Shaping an antibody Fv against a bacterial nucleotidyltransferase domain protein

The starting design is an antibody Fv whose heavy chain sits against a helix and adjoining loop of a bacterial nucleotidyltransferase domain protein. Every structure and binding effect here comes from computation, not measurement.

Target: MPINEEILKIKDIILNSVDCERIYLFGSYAYGTPTADSDYDFYVVLKDDFPEKPIIAMEMINRSLMNFNTRMPIDVLANYKNRFEYRSSQPTIERKINKEGILLYG

Starting design: VH: QVQLVQSGAEVKKPGASVKVSCKASGYNITKYYSVWVRQAPGQGLEWMGDLDFDDGEVFYSENFKGRVTMTRDTSTSTVYMELSSLRSEDTAVYYCARGLGSPRGFDHWGQGTLVTVSS VL: DIQMTQSPSSLSASVGDRVTITCQASQDIDNELSWYQQKPGKAPKLLIYYADSLEDGVPSRFSGSGSGQDYTLTISSLQPEDFATYYCLQSRKIPSTFGQGTKLEIK

Modelled complex:
């Protein structure tokens, strides 16, 4: 199980930064193949009525993470719930996250 | 460690079919797409399709639709690409790869399989 | 289909030079672009995904930039091992399409 205290702290920072439906962990840490060069990979499913564009939500989250002390780079993607659902029907990362991601919140 | 090992080179006549295999190891293949890309001698790369290994759904390039079939064997973690009605223009190296899905790229590739179509 | 046009088709440069390679998409691809390096007789290697994210294990002299229809791969200080052909790939719309490639030769 790749979930550690550091990942849970990042999840909490995200929750305090943006109003969201779900937070997933994905990529090598979720799937059990991390290397020394691996990132923490998070996907944030925003509420459809979230007042800002997803790029702004990602900037808000990254600003909140600026002072979080970790050795690992942190990658954050975000989209509205309806776009997440639509993209799950295409060969996108959302399709795999919806099936295989580790749900941290929601 | 992630490995994608492809079947060996093939020589075929026009009109035949070829089936290339790609055996995956070192990762949970159901979390990824399996991808096929080809490269004719001296030419660039051409995407053929993505297969979602979890459920077997395939997203084909329309440029090959009708001649290419991608399948998987879940018990052996192997994907297959079959190209039918071969022409000399199908002479190429065929690569399998894996990816997490757009906007992520194809992060591991097989060694390639040369398919030669000649009279 | 989305057409990807790379420029230049080939170039020669010296070790230590800054090199830029561009890709232009025929329509907005919303940063769903990746860059690959291919050496003769070898499979391609992913360098950059999502326009500007560096793949794990790729040297930091490689960087990507751009948005919309126009994207750039930069090598900040060229090394002898960077001799290769470089390809961009758009994955916004099926069929995914590669650029025609840029051959980089080291003087």
């Amino acid at each position: 199980m790749p979930i550690n205290e550091e990942i849970l702290k990042i999840k909490d920072i995200i929750l305090n930064s943006v109003d969201c439906e779900r937070i997933y962990l994905f990529g090598s840490y979720a799937y059990g193949t991390p290397t020394a060069d691996s990132d923490y990979d998070f996907y944030v499913v925003l509420k459809d009525d979230f007042p800002e564009k997803p790029i702004i939500a990602m900037e808000m989250i990254n600003r909140s993470l600026m002072n979080f002390n970790t050795r690992m780079p942190i990658d954050v993607l975000a989209n509205y719930k309806n776009r997440f659902e639509y993209r799950s029907s295409q060969p996108t990362i959302e399709r795999k996250i919806n099936k295989e991601g580790i749900l941290l919140y929601g | 460690q992630v490995q994608l090992v492809q079947s060996g080179a093939e020589v075929k006549k026009p009109g035949a079919s070829v089936k290339v295999s790609c055996k995956a190891s070192g990762y949970n293949i159901t979390k990824y797409y399996s991808v096929w890309v080809r490269q004719a001698p001296g030419q660039g790369l051409e995407w053929m399709g993505d297969l979602d290994f979890d459920d077997g759904e395939v997203f084909y390039s329309e440029n090959f639709k009708g001649r290419v079939t991608m399948t998987r064997d879940t018990s052996t973690s192997t994907v297959y690409m079959e190209l039918s009605s071969l022409r000399s223009e199908d002479t190429a190296v065929y690569y399998c790869a894996r990816g997490l899905g757009s906007p992520r790229g194809f992060d591991h590739w097989g060694q390639g399989t040369l398919v030669t179509v000649s009279s | 289909d989305i057409q990807m046009t790379q420029s230049p088709s080939s170039l020669s440069a010296s070790v230590g030079d800054r090199v830029t390679i561009t890709c232009q998409a025929s329509q907005d691809i919303d940063n769903e672009l990746s860059w690959y390096q291919q050496k003769p007789g070898k499979a391609p290697k992913l360098l950059i995904y999502y326009a500007d994210s560096l793949e794990d294990g790729v040297p930091s002299r490689f960087s990507g930039s751009g948005s919309g229809q126009d994207y750039t791969l930069t090598i900040s200080s060229l090394q002898p091992e960077d001799f290769a052909t470089y390809y961009c790939l758009q994955s916004r719309k099926i069929p995914s399409t590669f650029g025609q490639g840029t051959k980089l030769e080291i003087k």

Numbering runs sequentially along each chain. Acidic residues in heavy CDR-H2 meet target Arg95, Lys96 and Lys99, while heavy Tyr33 and CDR-H3 engage the target loop around Pro91. The light chain reaches target Leu77 and Arg87. Each step modifies the template, meaning the best design so far.

Step 1 changes heavy aspartate 50 to glutamate and light tyrosine 49 to leucine. The aspartate rests on target Pro91, and the tyrosine hydrogen-bonds to target Asp75. Predicted binding is about the same, so the template stays. Glu50 still meets the proline, Leu49 loses steady contact, and the pose shifts, with gained and lost interactions perhaps cancelling.

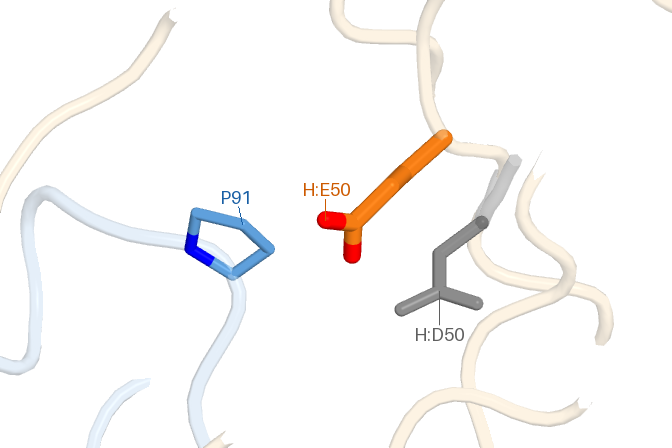
Heavy aspartate 50 to glutamate beside target Pro91, with the old side chain gray, the new one orange and target residues blue. Only one of the repeated predictions is pictured each time, with dashes for its possible hydrogen bonds; the discussion ignores those that don't recur across predictions.

Step 2 changes heavy aspartate 54 to glutamine and heavy arginine 104 to isoleucine. The aspartate pairs with target Lys99; the arginine pairs with target Asp41 and Asp75 and touches Phe26 and Ile93. The variant is predicted to bind far worse and cannot be placed reliably. Both changes remove salt bridges, but their effects cannot be separated.

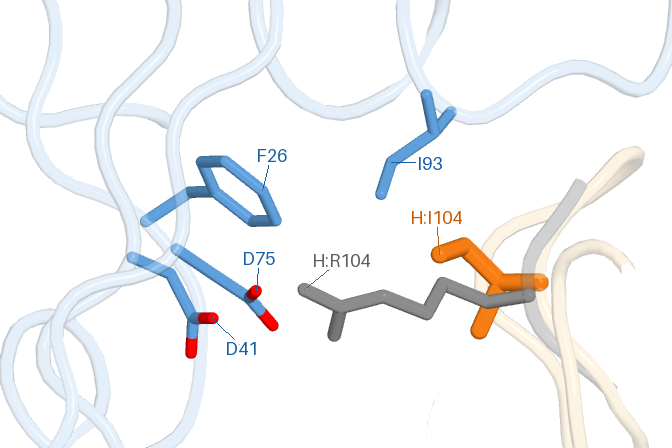
Heavy arginine 104 to isoleucine, overlaid on the template's pose near target Phe26, Asp41, Asp75 and Ile93.

Step 3 changes heavy glycine 101 to asparagine and light aspartate 56 to alanine. The glycine grazes target Pro91, Thr92 and Ile93, and the aspartate touches target Asp37. By the model, binding is much less likely, and the pose is uncertain. A side chain at heavy 101 may crowd the target loop, though the alanine could contribute.

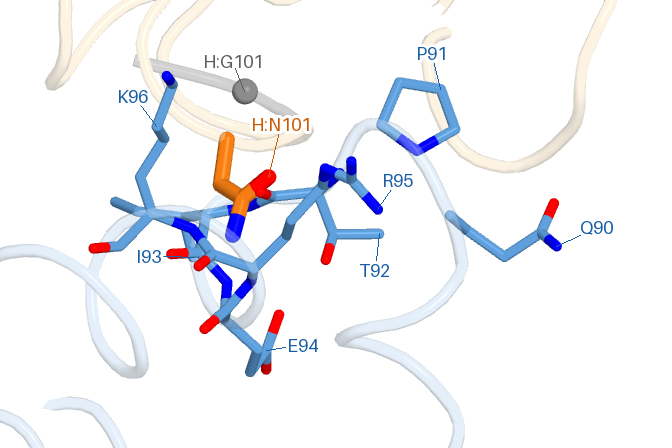
Heavy glycine 101 to asparagine, overlaid on the template's pose near target Pro91, Thr92 and Ile93.

Step 4 changes heavy leucine 100 to glutamine and heavy arginine 104 to methionine. The leucine lies against target Tyr31 and Ile93, and the arginine bridges target Asp41 and Asp75. This design is predicted to bind better and becomes the template. Both new residues touch only target Ile93, so the contacts do not explain the gain. The arginine's salt bridges appear dispensable.

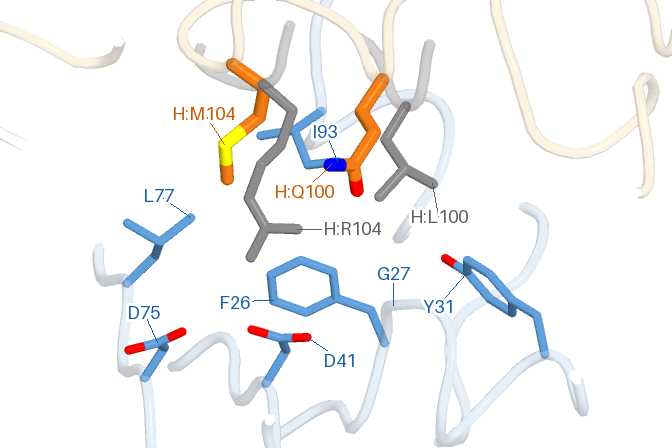
Heavy leucine 100 to glutamine and arginine 104 to methionine, near target Tyr31, Asp41, Asp75 and Ile93.

Step 5 changes heavy aspartate 52 to glutamate and heavy glutamine 100 to threonine. The aspartate pairs with target Arg95, Lys96 and Lys99, while the glutamine touches target Ile93. Predicted binding is much weaker, with no dependable pose. Glutamate keeps the charge but adds a methylene, which may misplace it in this basic cluster; the threonine is also suspect.

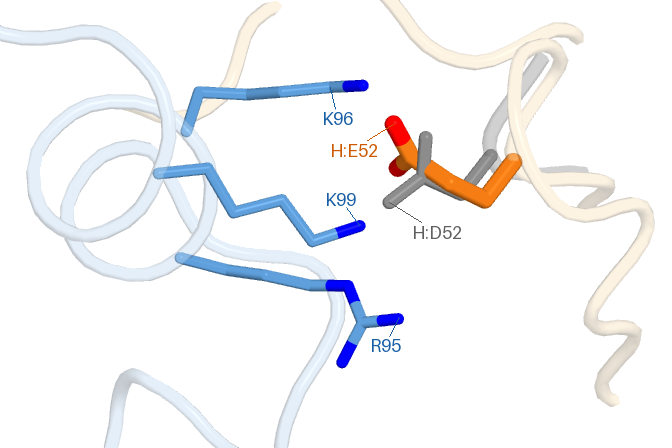
Heavy aspartate 52 to glutamate, overlaid on the template's pose near target Arg95, Lys96 and Lys99.

Step 6 changes heavy lysine 31 to phenylalanine and heavy phenylalanine 59 to methionine. The lysine touches target Tyr31 and pairs with Glu100; the phenylalanine covers target Gln90, Pro91 and Arg95. The pair is predicted to bind far worse. Phe31 turns up at target Arg83 and Tyr86, Met59 loses steady contact, and heavy Tyr33 releases target Thr92 and Arg95. The binder seems to have slipped from its seat.

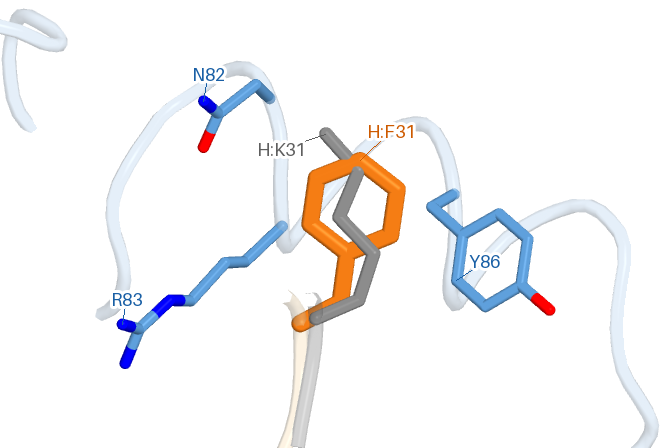
Heavy lysine 31 to phenylalanine near target Arg83 and Tyr86, with the template overlaid on the new pose.

Step 7 changes heavy aspartate 52 to threonine and heavy glycine 101 to asparagine. The aspartate serves the target's basic cluster, and the glycine skims its Pro91 loop. Binding is much less likely, by the model, which finds no convincing placement. Threonine cannot form salt bridges, and asparagine may again lack room; either could suffice.

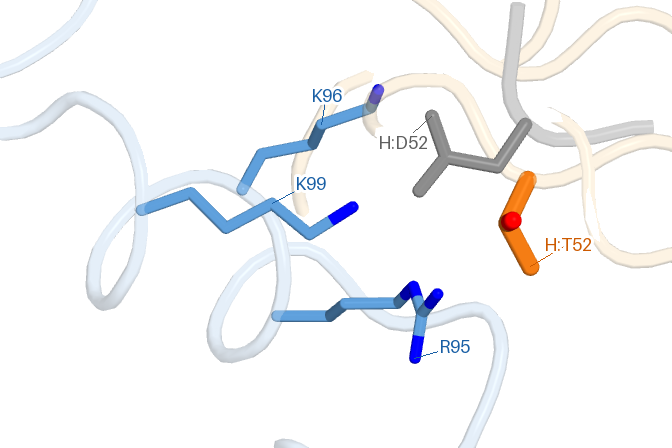
Heavy aspartate 52 to threonine, overlaid on the template's pose near target Arg95, Lys96 and Lys99.

Step 8 changes heavy lysine 31 to aspartate and heavy glutamate 57 to histidine, where the old residues pair with target Glu100 and Arg95 respectively. Predicted binding is stronger, and both changes enter the template. Asp31 touches target Tyr31 but sits near the like-charged Glu100, His57 only brushes target Arg95, and heavy Phe59 gains target Ser89. With both salt bridges gone, the contacts offer little explanation.

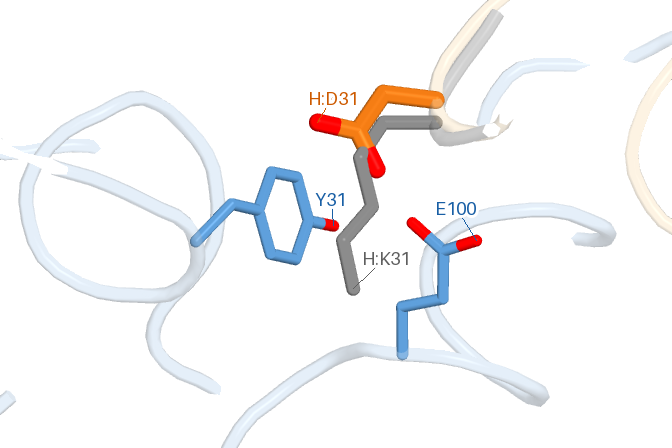
Heavy lysine 31 to aspartate beside target Tyr31 and Glu100.

Step 9 changes heavy aspartate 31 to tyrosine and heavy glycine 101 to asparagine. The aspartate touches target Tyr31, and the glycine lightly meets the target loop. The result is predicted to bind far worse. The new tyrosine lies against target Tyr31 and Glu100, and Asn101 grazes target Pro91. Heavy Ser102 loses backbone hydrogen bonds to target Arg87 and Pro91, suggesting that its new neighbor disturbs CDR-H3.

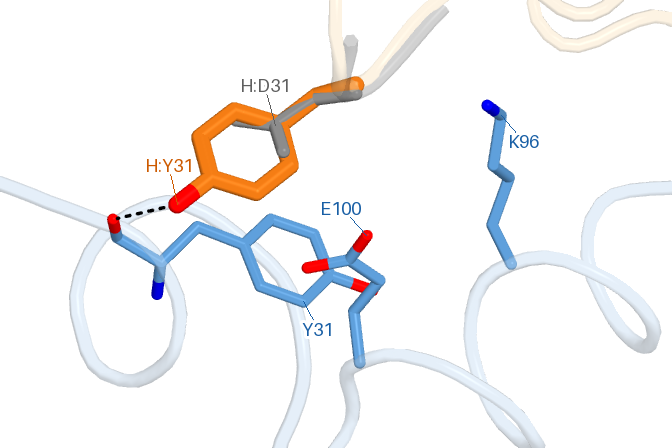
Heavy aspartate 31 to tyrosine beside target Tyr31, Lys96 and Glu100.

Step 10 changes heavy asparagine 28 to aspartate and heavy glycine 99 to leucine. Neither old residue has a lasting target contact. Predicted binding is far weaker. Asp28 stays clear, Leu99 brushes target Pro91, and heavy Gln100 and Ser102 gain contacts, none of which explains the loss. Replacing glycine might restrict the shape of CDR-H3.

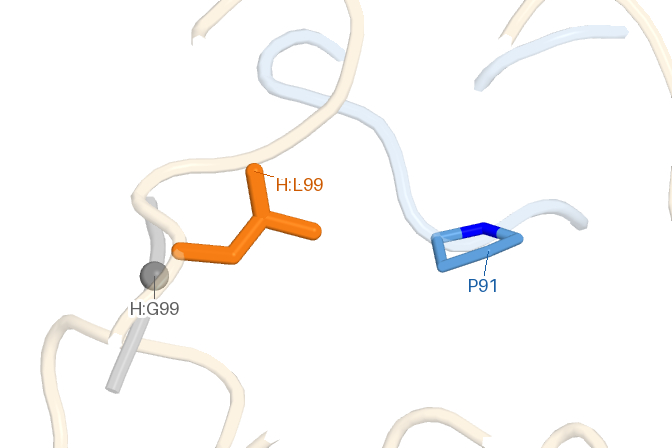
Heavy glycine 99 to leucine beside target Pro91.

Step 11 changes heavy aspartate 54 to tryptophan and light arginine 92 to glutamate. The aspartate pairs with target Lys99, while the arginine sits near the like-charged target Arg87. This variant is predicted to bind worse. Trp54 lies against target Lys99 and Glu100, and Glu92 pairs with target Arg83 and Arg87. That pairing looks favorable, so the lost acid at heavy 54 is the likelier cost.

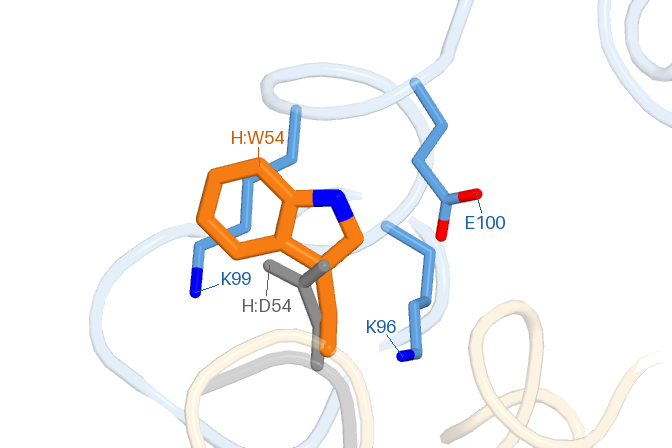
Heavy aspartate 54 to tryptophan beside target Lys96, Lys99 and Glu100.

Step 12 changes heavy tyrosine 32 to histidine and heavy aspartate 55 to asparagine. The tyrosine's backbone hydrogen-bonds to target Lys96, and the aspartate pairs with target Arg95 and Lys99. The model makes binding much less likely and leaves the pose unresolved. Asparagine keeps aspartate's shape without its charge, a plausible cause, although the histidine is not cleared.

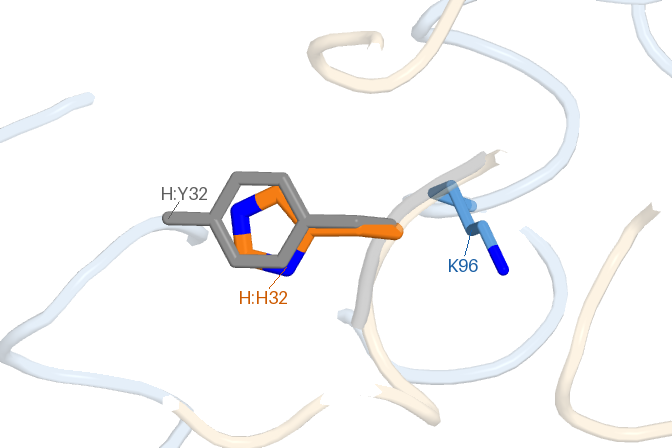
Heavy tyrosine 32 to histidine, overlaid on the template's pose near target Lys96.

Step 13 changes heavy phenylalanine 59 to glutamate and heavy serine 102 to tyrosine. The phenylalanine covers target Ser89 through Pro91 and Arg95; the serine's backbone bonds to target Arg87, Pro91 and Ile93. Predicted binding is much weaker, and no trustworthy complex emerges. Glutamate gives up a broad nonpolar face, and tyrosine may be too bulky for so close an approach.

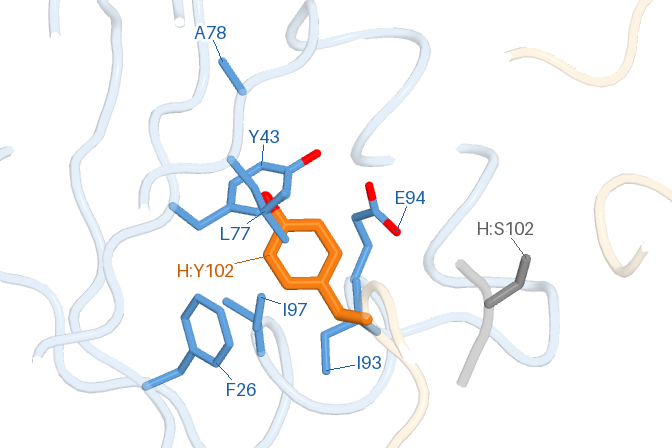
Heavy serine 102 to tyrosine, overlaid on the template's pose near target Leu77, Ile93 and Glu94.

Step 14 changes light glutamate 32 to tyrosine and light arginine 92 to glutamate. Both old residues face target Arg87, one attracting it and one repelling it. The design is predicted to bind better and takes over as template. Tyr32 lies against Arg87 and hydrogen-bonds to it and target Asn79, while Glu92 pairs with target Arg83. Heavy Ser102 also gains contacts. Together the changes probably suit this basic patch better, and Glu92's reappearance supports blaming the tryptophan in step 11.

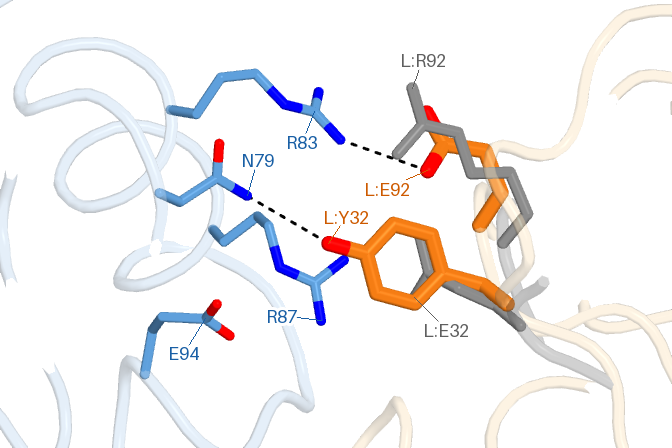
Light glutamate 32 to tyrosine and arginine 92 to glutamate, near target Asn79, Arg83 and Arg87.

Step 15 changes heavy serine 102 to arginine and heavy proline 103 to methionine. The serine hydrogen-bonds to target Arg87, Pro91 and Ile93, and the proline touches Ile93. By the model, this variant is far less likely to bind, and its position is unclear. Arginine brings bulk and positive charge toward target Arg87, while losing proline may loosen the loop.

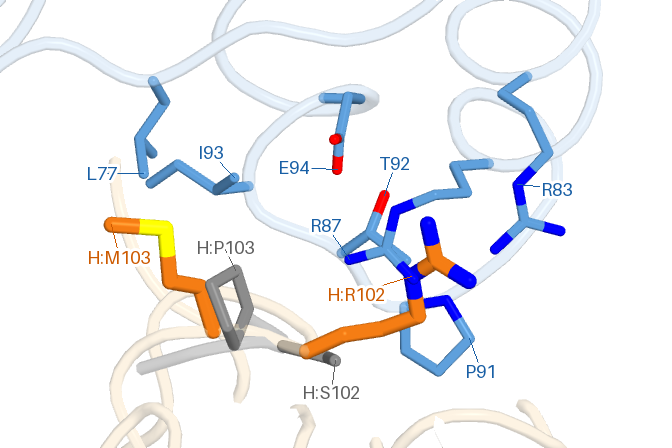
Heavy serine 102 to arginine and proline 103 to methionine, overlaid on the template's pose near target Arg87, Pro91 and Ile93.

Step 16 changes heavy tyrosine 33 to isoleucine and light tyrosine 32 to methionine. The heavy tyrosine spans target Pro91, Thr92, Arg95 and Lys96; the light one holds target Asn79 and Arg87. Predicted binding is far weaker. Ile33 retains only Pro91, and Met32 merely rests on Arg87. Hydrophobic bulk seems a poor substitute for rings that also hydrogen-bond.

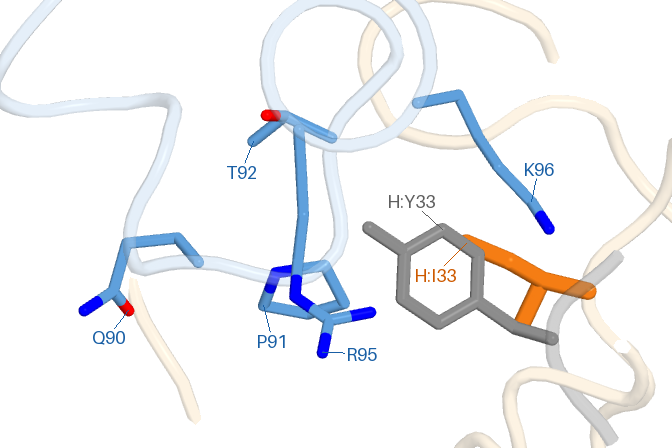
Heavy tyrosine 33 to isoleucine beside target Pro91, Thr92, Arg95 and Lys96.

Step 17 changes heavy threonine 30 to tyrosine and heavy glycine 101 to leucine. The threonine's backbone bonds to target Lys96, and the glycine skims the target loop. The pair is predicted to bind much worse. Tyr30 keeps the backbone bond and Leu101 meets target Ile93 and Lys96, but heavy Ser102 loses its backbone bond to target Arg87. Again, a side chain at heavy 101 may displace its neighbors.

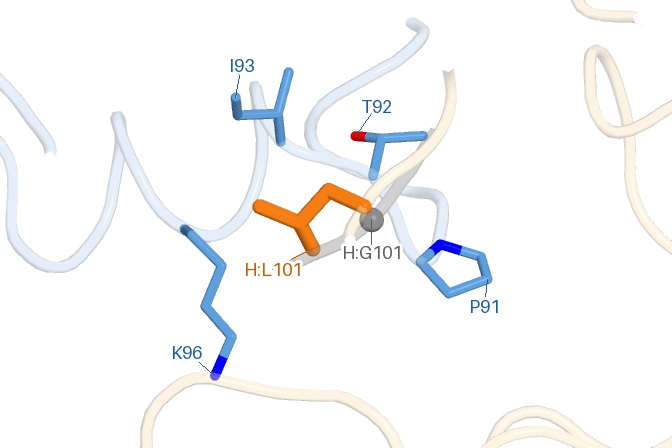
Heavy glycine 101 to leucine beside target Pro91, Thr92, Ile93 and Lys96.

Step 18 changes heavy aspartate 54 to glutamate and heavy glutamine 100 to glycine. The aspartate pairs with target Lys99, and the glutamine now only grazes target Thr92, Ile93 and Lys96. Predicted binding is essentially unchanged, and the template stays. Glu54 preserves the salt bridge, and Gly100 still brushes the target. Charge appears to matter more than length at heavy 54.

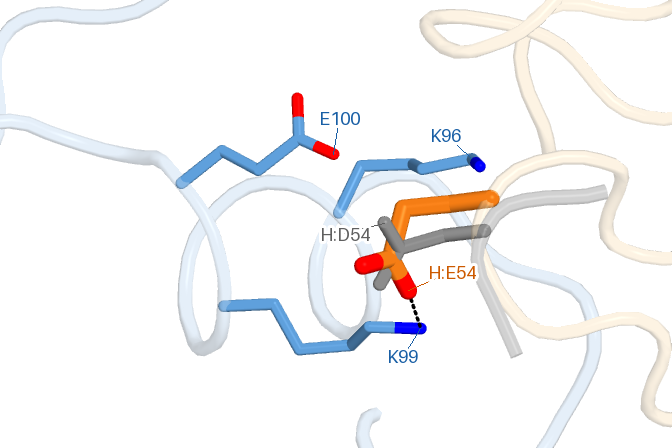
Heavy aspartate 54 to glutamate beside target Lys96, Lys99 and Glu100.

The best design is that of step 14, predicted to bind far better than the start, with a confidently modelled interface. It carries heavy Asp31, His57, Gln100 and Met104, plus light Tyr32 and Glu92.

Final design: VH: QVQLVQSGAEVKKPGASVKVSCKASGYNITDYYSVWVRQAPGQGLEWMGDLDFDDGHVFYSENFKGRVTMTRDTSTSTVYMELSSLRSEDTAVYYCARGQGSPMGFDHWGQGTLVTVSS VL: DIQMTQSPSSLSASVGDRVTITCQASQDIDNYLSWYQQKPGKAPKLLIYYADSLEDGVPSRFSGSGSGQDYTLTISSLQPEDFATYYCLQSEKIPSTFGQGTKLEIK

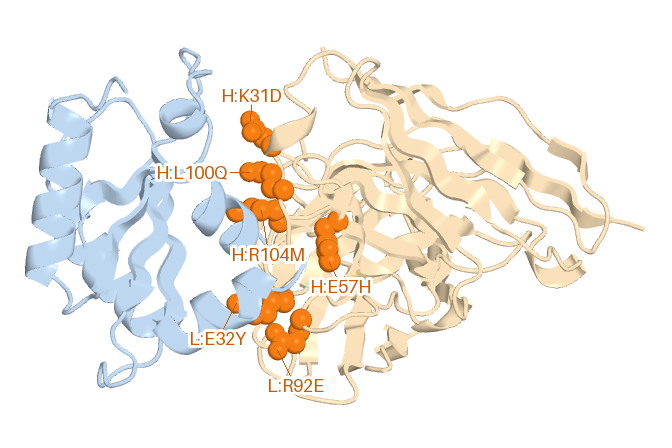
The final complex, with the target pale blue, the binder pale orange and side chains differing from the start as orange spheres.

Since changes always come in pairs, preferences at single positions remain inferences. The predictions favor acids facing target Arg95, Lys96 and Lys99: aspartate at heavy 52 and 55, and either acid at heavy 54. They favor aromatic rings at heavy 33 and 59 around target Pro91, and a compact CDR-H3, with glycines at heavy 99 and 101 and with heavy Ser102 and Pro103 close to the target loop. On the light chain, they favor tyrosine at 32 for target Asn79 and Arg87, and glutamate at 92, which joins light Asp30 at target Arg83.

The predictions argue against enlarging those small CDR-H3 residues, neutralizing heavy 52, 54 or 55, or replacing the central rings. Not every salt bridge needs keeping, however: those at heavy 31, 57 and 104 all disappear in steps where predicted binding grows stronger.